# Nanobody design against an IPExxxVDY family protein

The target was an IPExxxVDY family protein from Bacteroidota.

Target sequence: MKKKNQKLYYQPEPDFHLIGIASHENDYRLSWALNKKLLVNFIRSENLEIKDLKKNSVSFFSVFSTDDEQEDIRLILISNRCDNGFLIEELKNIDYFLRIPGFFDDRVLKELQKKIKELNSVIAVMLIEPQKLASWQKLVF

Starting nanobody, numbered sequentially along the chain: QVQLQESGGGLVQPGGSLRLSCAASGTGASLNNMGWYRQAPGKERELVASIKGAVLIRYAESVEGRFTISRDNVKNTLYLQMNSLKPEDTAMYYCRDGSTNSWGQGTQVTVSS

Computed backbone of the complex, before any changes:
């Protein structure tokens, strides 16, 4: 009988693309700059909550999403920093992640990277392969 | 309120081409979150193509490579270029503004020999 274990251990391939953004800008100012540059509408969502059972602590990371209820084109901007750490610890030089639906091809990703890089407040923009991150599942929510 | 007016539908043979237009007007009209949908008789309305923001373009798998969505911000018009048309593309085609959840009245496309 494999039904109960399948739910606990099912770890599918990531179905999203990931862009890392290095920027000293705070989340509200960055989201506003991205809205202007990309002509989208990032609005604040509920924080991402990460529980560390060993330390008995909870970390909160800010989340902004584009509001696209009738189309499956939803972008999500996630802070990599909180008061007491990082969401993805192997990427401490990345301040924000942009999660992009997996159905877009490389041409769209390259255009996104190009436009984000044009922002004065953005230091660097990196295409990240989420399957190479140890904890990419933290970015699924 | 945004008003949307589709045009360019008609009868065409398999393998043919049509270009649909959707003229947008009214207070607050923009082309930043637009899409084409279609509905064949007895079927649910489905997404054909959408454009969101500056770079985000998506196509239904059944039309990818054959259809092209585009817009002209000067004319406030959304387009759907439909090439290599098949009988399965026969449907009423609707323009939608996702920002205001506004729909056009539709334009009929019929692909038949």
């Amino acid at each position: 009988m494999k039904k109960k274990n399948q739910k606990l251990y099912y770890q599918p391939e990531p179905d999203f693309h990931l862009i890392g953004i290095a920027s000293h800008e705070n989340d509200y100012r960055l989201s506003w700059a991205l809205n202007k540059k990309l002509l989208v509408n990032f609005i604040r969502s509920e924080n991402l909550e990460i529980k560390d059972l060993k330390k008995n602590s909870v970390s909160f990371f800010s989340v902004f999403s584009t509001d696209d209820e009738q189309e499956d084109i939803r972008l999500i901007l996630i802070s990599n920093r909180c008061d007491n750490g990082f969401l993805i610890e192997e990427l401490k030089n990345i301040d924000y992640f942009l999660r992009i639906p997996g159905f877009f091809d490389d041409r769209v990703l390259k255009e996104l990277q190009k436009k984000i890089k044009e922002l004065n407040s953005v230091i660097a923009v990196m295409l990240i392969e989420p399957q190479k991150l140890a904890s990419w599942q933290k970015l699924v929510f | 309120q945004v008003q949307l007016q589709e045009s360019g539908g008609g009868l065409v043979q398999p393998g043919g081409s049509l270009r649909l237009s959707c003229a947008a007007s009214g207070t607050g009209a923009s082309l930043n979150n637009m899409g084409w949908y279609r509905q064949a008789p007895g079927k649910e309305r489905e997404l054909v193509a959408s454009i969101k923001g500056a770079v985000l373009i998506r196509y239904a798998e059944s039309v990818e490579g054959r259809f092209t969505i585009s817009r002209d911000n000067v004319k406030n018009t959304l387009y759907l270029q439909m090439n290599s048309l098949k009988p399965e593309d026969t449907a009423m085609y609707y323009c939608r503004d996702g920002s205001t959840n506004s729909w056009g009245q539709g334009t009929q496309v019929t692909v038949s020999s």

All structures and outcomes here were computed, and none was measured in an experiment.

## K52D

The replacement K52D, in the binder's CDR2, was predicted to be strongly deleterious. In the starting design, K52 lay against target I73. With aspartate, the complex could not be modelled reliably, so no new contacts could be assigned. A short, charged side chain was probably a poor substitute for lysine's hydrocarbon stem beside an isoleucine. The starting design remained the incumbent, the best design so far.

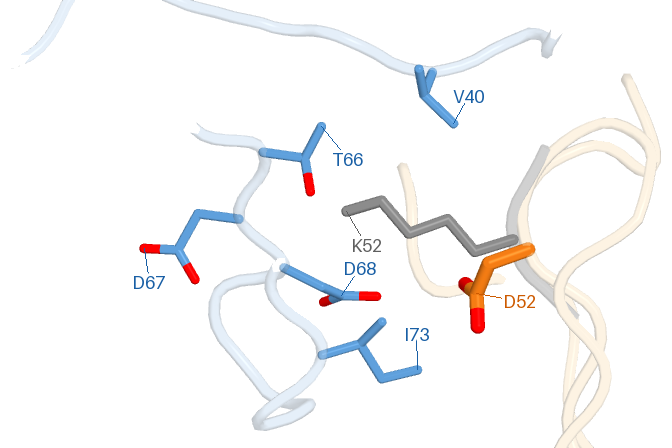
K52D with target V40, T66, D67, D68 and I73; in the close-ups, the old side chain is gray, the new one orange and target residues blue. Dashes in these pictures mark polar contacts in a single prediction; only those that persist from model to model count as bonds in the text.

## K52F

With K52F, the modelled interaction got stronger. Where lysine had rested only on target I73, phenylalanine also reached V40, T66 and L75. These strand and loop residues offered a largely nonpolar surface, which a broad hydrophobic ring could plausibly cover without burying a charge. This variant became the incumbent.

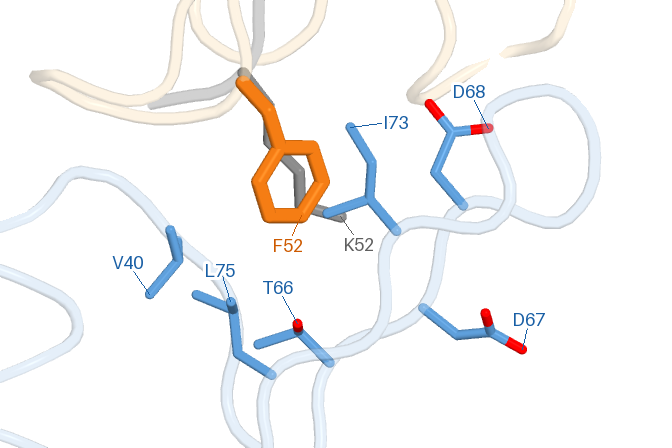
K52F with target V40, T66, D67, D68, I73 and L75.

## I57L

I57L, also in CDR2, was expected to enhance affinity. Both isoleucine and leucine only grazed target F104 and V108, so the residue's own contacts did not explain the gain. New contacts appeared elsewhere: binder Y37 met target Q70, binder F52 met D67, and binder L56 met V108. Moving the side chain's branch point away from the backbone may have let the loop settle differently. L57 was carried forward with F52.

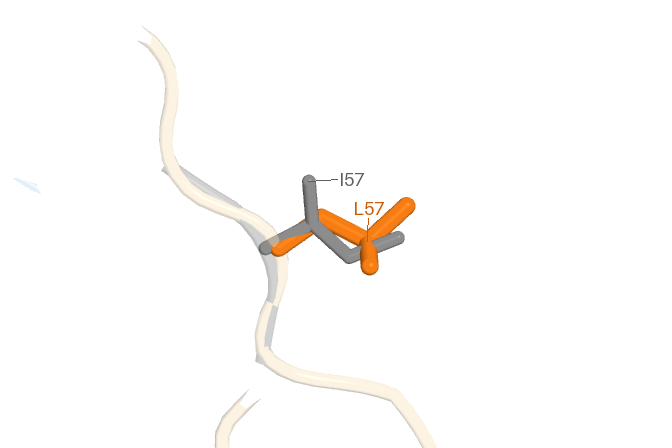
I57L, with no target residue near enough to be drawn.

## R58M

The modelled interaction became weaker with the CDR2 replacement R58M. In the incumbent, R58 hydrogen-bonded to the backbone of target E71 and leaned against F103. The variant bound in a different pose, with M58 against target E111, L112 and K115. Methionine cannot donate a side-chain hydrogen bond, and losing arginine's may have helped release the original orientation. R58 was retained.

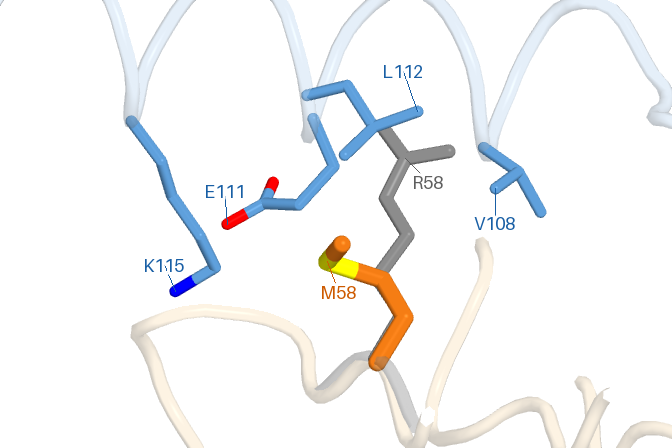
R58M with target V108, E111, L112 and K115, the old binder superimposed on the new pose.

## F52H and G98R

Pairing F52H with the CDR3 replacement G98R was expected to reduce affinity sharply. F52 had covered target V40, T66, D67, D68, I73 and L75, whereas H52 merely brushed L39, V40 and I73. At binder position 98, a faint contact with target D68 gave way to faint ones with Q70 and E71.

Binder N32 exchanged its packing against target L39 for a hydrogen bond to that residue's backbone. Binder Y37 lost its packing with Q70, and binder S50 its hydrogen bond to E71. The smaller, more polar ring was a plausible cause, but its effect could not be separated from that of G98R. Neither was kept.

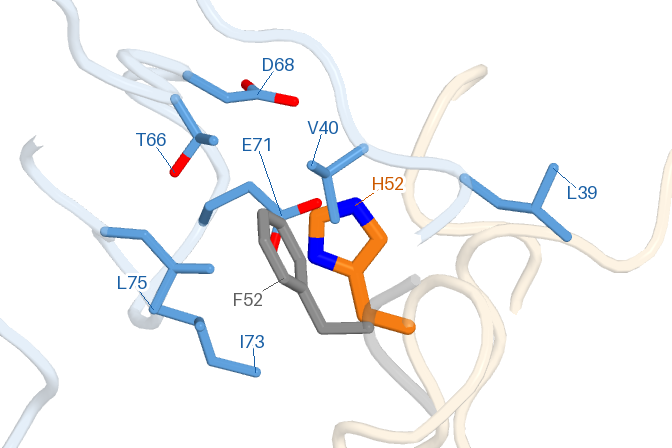
F52H with target L39, V40, T66, D68, E71, I73 and L75.

## A29V and L56F

The combination of A29V in CDR1 and L56F in CDR2 was predicted to be beneficial. Binder position 29 made no persistent target contact with either side chain. L56 had touched target L75, F104 and V108, and F56 kept these while extending to I100 and L112.

The larger ring appeared to fill more of the hydrophobic patch where the target's strands met a loop and a helix. That suggested L56F as the source of the gain, although no variant isolated it. Both replacements joined F52 and L57 in the incumbent.

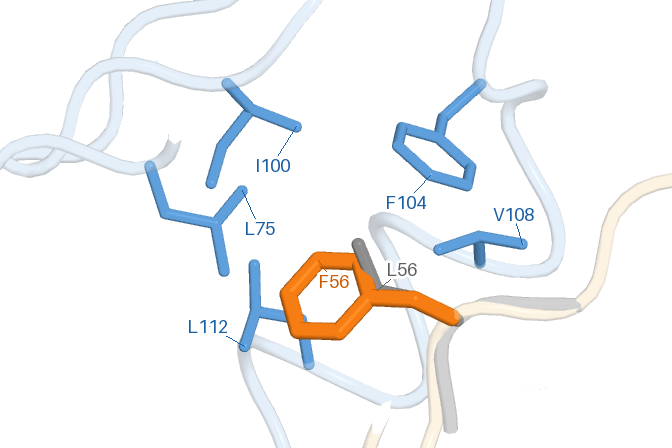
L56F with target L75, I100, F104, V108 and L112.

## A54G

A54G, in CDR2, made the modelled interaction much weaker. Binder A54 had formed a main-chain hydrogen bond with the backbone of target L38 and nestled against L38 and L39. Glycine preserved the bond but lost the packing, and binder N32 also lost its contact with L39. Alanine's methyl group seemed to provide a close fit against the leucines, and glycine may also have loosened the loop. The incumbent stood.

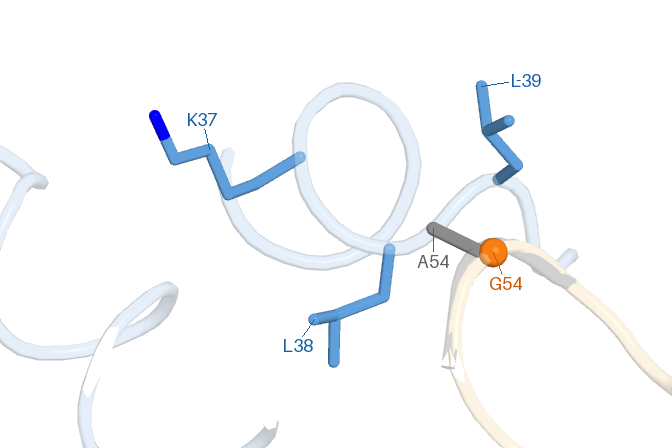
A54G with target K37, L38 and L39.

## F52Y and S99D

A large loss of affinity was predicted for F52Y together with S99D in CDR3. Y52 retained target V40, T66 and I73 but gave up phenylalanine's contacts with D67, D68 and L75. Neither serine nor aspartate at binder position 99 engaged the target consistently. The contacts of binder Y37 with Q70 and binder F56 with I100 disappeared, as did the hydrogen bond from binder S50 to E71.

Tyrosine's hydroxyl may have kept the ring from seating fully. The added negative charge could also have been unfavorable near an acidic target surface, so the cause remained unresolved. Both replacements were dropped.

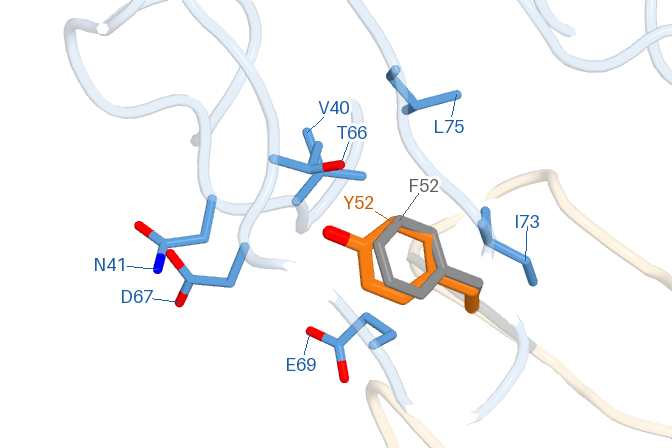
F52Y with target V40, N41, T66, D67, E69, I73 and L75.

## G53A

The CDR2 replacement G53A was predicted to be highly deleterious. Glycine had lightly touched target L38, L39 and V40, and alanine was just as lightly in contact with L38, V40, L75 and L112.

The surrounding polar contacts changed more. Binder N33 traded its hydrogen bond to target D68 for one to the L39 backbone, and binder Y37 traded E71 for the Q70 backbone. Binder S50 lost its bond to E71, while binder F52 gained packing there. The loop may have needed glycine's small size or backbone freedom to keep its neighbors aligned. G53 stayed.

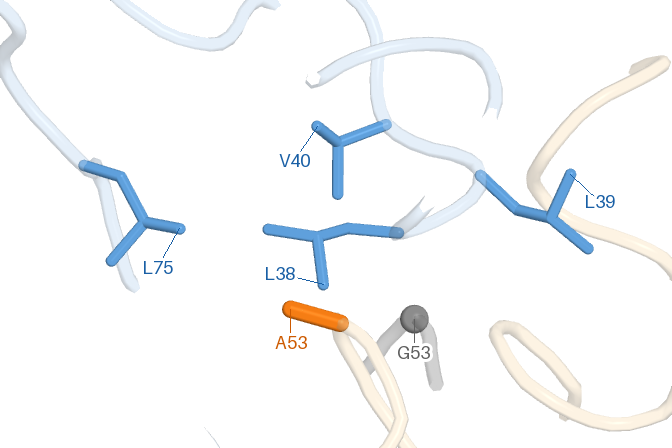
G53A with target L38, L39, V40 and L75.

## A54Y

With A54Y, the modelled interaction got far weaker. Tyrosine kept alanine's backbone hydrogen bond and its packing with target L38 and L39, and added K37 and K115. Binder F56 also gained target V40, but binder F52 lost D67 and D68. The bulky ring may have gained its new contacts by disturbing the fit of F52. Since glycine had also fared badly, position 54 appeared to need a small side chain. Alanine was retained.

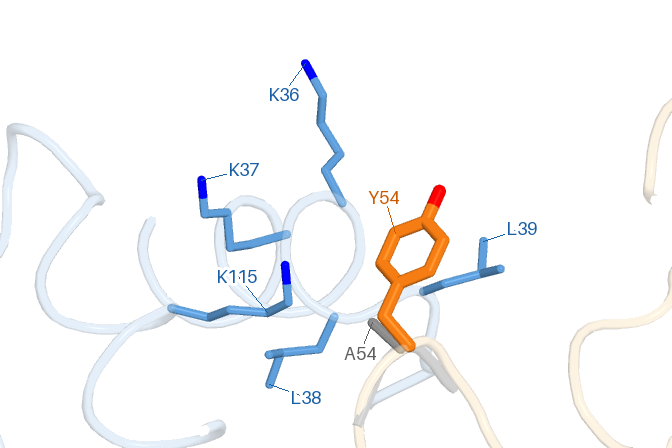
A54Y with target K36, K37, L38, L39 and K115.

## F52N

F52N was expected to reduce affinity greatly. Of the surface covered by phenylalanine, asparagine kept only target I73. Binder N33 lost its hydrogen bond to D68, and binder Y37 lost both Q70 and E71, although binder R96 gained a bond to the Q70 backbone. A small polar amide probably left the nonpolar surface poorly covered, with consequences for the adjoining hydrogen bonds. The incumbent was unchanged.

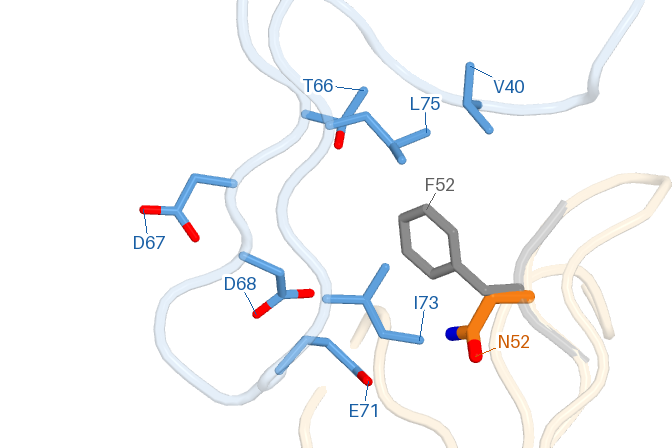
F52N with target V40, T66, D67, D68, E71, I73 and L75.

## F52V

The modelled interaction also weakened markedly with F52V. Valine likewise reached only target I73, and the pose shifted. Binder F56 picked up V40, while binder N33 lost its bond to D68 and binder Y37 lost Q70 and E71. Hydrophobicity alone was apparently insufficient here, and the site seemed to need phenylalanine's reach and flat shape as well. F52 was kept.

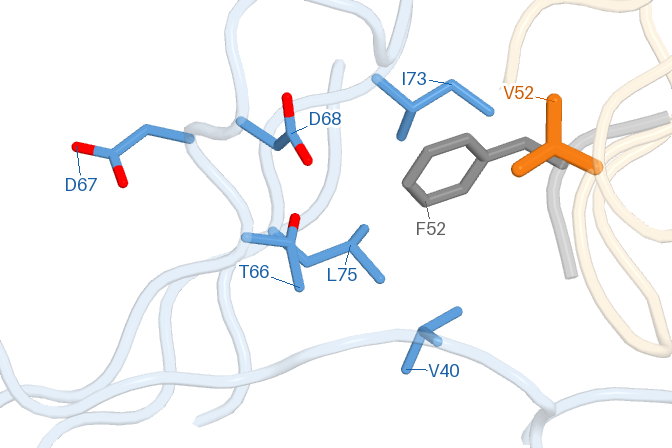
F52V with target V40, T66, D67, D68, I73 and L75.

## A54W and G98R

Together, A54W and G98R were predicted to be severely deleterious. W54 preserved alanine's backbone bond and leucine contacts and added target K115. Whereas G98 had only skimmed target D68, R98 lay against E71 and formed a salt bridge with it. Binder F56 gained V40, but binder Y37 and S50 both lost their hydrogen bonds to E71, and binder F52 lost D67.

Arginine may have displaced the existing partners of E71, while tryptophan may have crowded the loop as tyrosine seemed to. Their shares of the loss were unknown, and neither was adopted.

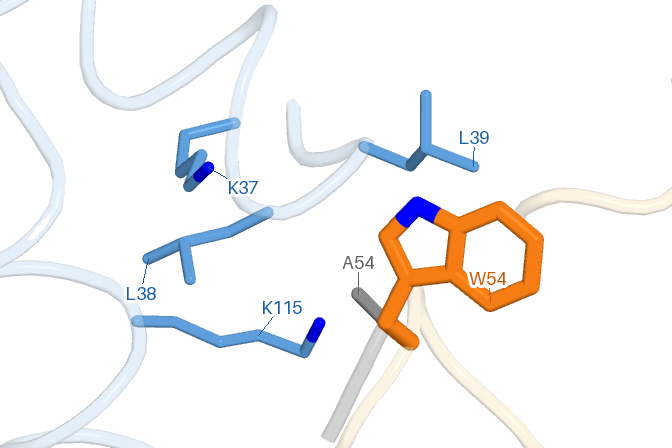
A54W with target K37, L38, L39 and K115.

## R96H

R96H, in CDR3, was expected to lower affinity substantially. Binder R96 had formed salt bridges with target D68 and E71 and rested against Q70. Histidine kept only a glancing contact with Q70. Binder Y37 also lost Q70 and E71, and binder F52 lost T66. Being shorter and mostly uncharged at neutral pH, histidine presumably could not bridge the acidic side chains. R96 remained.

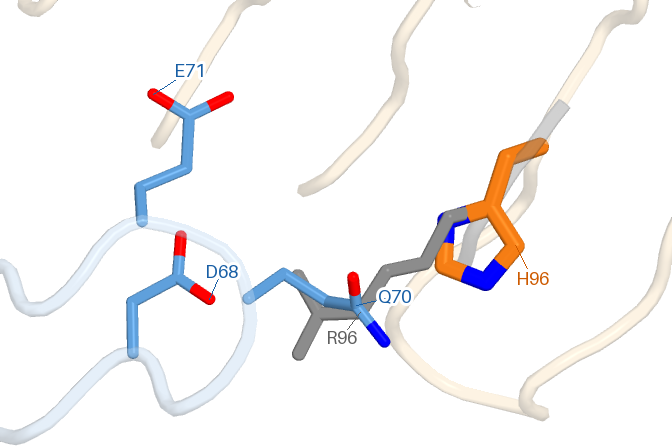
R96H with target D68, Q70 and E71.

## G35R and R58F

Combining G35R in CDR1 with R58F left the modelled interaction much weaker. G35 had scarcely contacted target E71, whereas R35 packed and formed a salt bridge with it and hydrogen-bonded to the Q70 backbone. F58 kept arginine's contact with target F103 but lost the bond to the E71 backbone. Binder R96 gained a hydrogen bond to Q70, while binder Y37 lost Q70 and E71 and binder F52 lost D67.

Either crowding around E71 or the missing R58 hydrogen bond could have contributed. Neither replacement was carried forward.

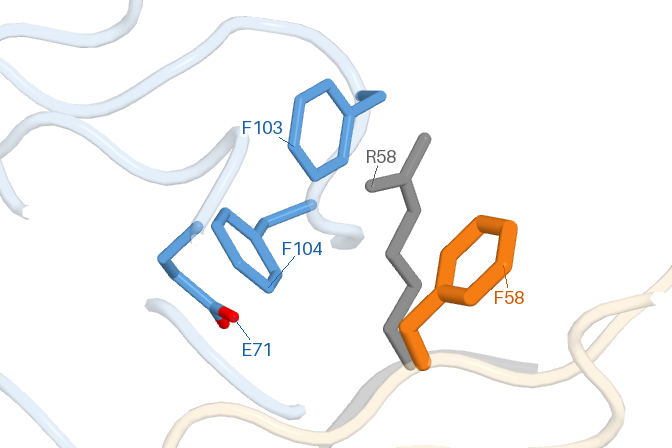
R58F with target E71, F103 and F104.

## The final design

The best design carried A29V, K52F, L56F and I57L. It was predicted to bind far more strongly than the starting nanobody, with a confidently modelled interface.

Final sequence: QVQLQESGGGLVQPGGSLRLSCAASGTGVSLNNMGWYRQAPGKERELVASIFGAVFLRYAESVEGRFTISRDNVKNTLYLQMNSLKPEDTAMYYCRDGSTNSWGQGTQVTVSS

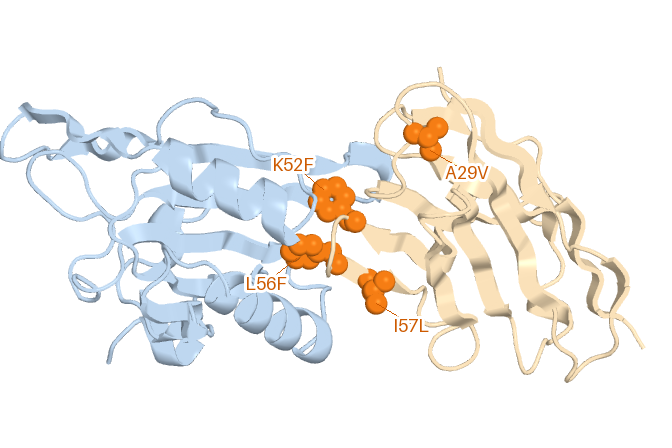
The final complex, with the target pale blue, the binder pale orange and side chains that differ from the start as orange spheres.

## What the predictions favored

The predictions favored a hydrophobic core built from CDR2. Binder position 52 did best with phenylalanine, spanning target V40, T66, D67, D68, I73 and L75. Binder F56, though tested only alongside A29V, covered L75, I100, F104, V108 and L112, and binder V55 lay against E111, L112 and K115. Leucine was preferred to isoleucine at 57, probably for an indirect reason. Between the rings, the models favored glycine at 53 and alanine at 54, whose backbone bonded to target L38.

Beside this core, the target's acidic D68 and E71 were matched by the long, positive side chain of binder R96 and by hydrogen bonds from binder N33, Y37 and S50. Binder R58 held the E71 backbone and touched F103.

The predictions argued against small, polar or charged residues at 52, added bulk at 53, shrinking or enlarging A54, and giving up R58 or R96. Extra arginines near target E71 appeared only in paired variants, all of which fared badly. New contacts were repeatedly accompanied by weaker predicted binding when the fit of F52 or the existing bonds to E71 were disturbed.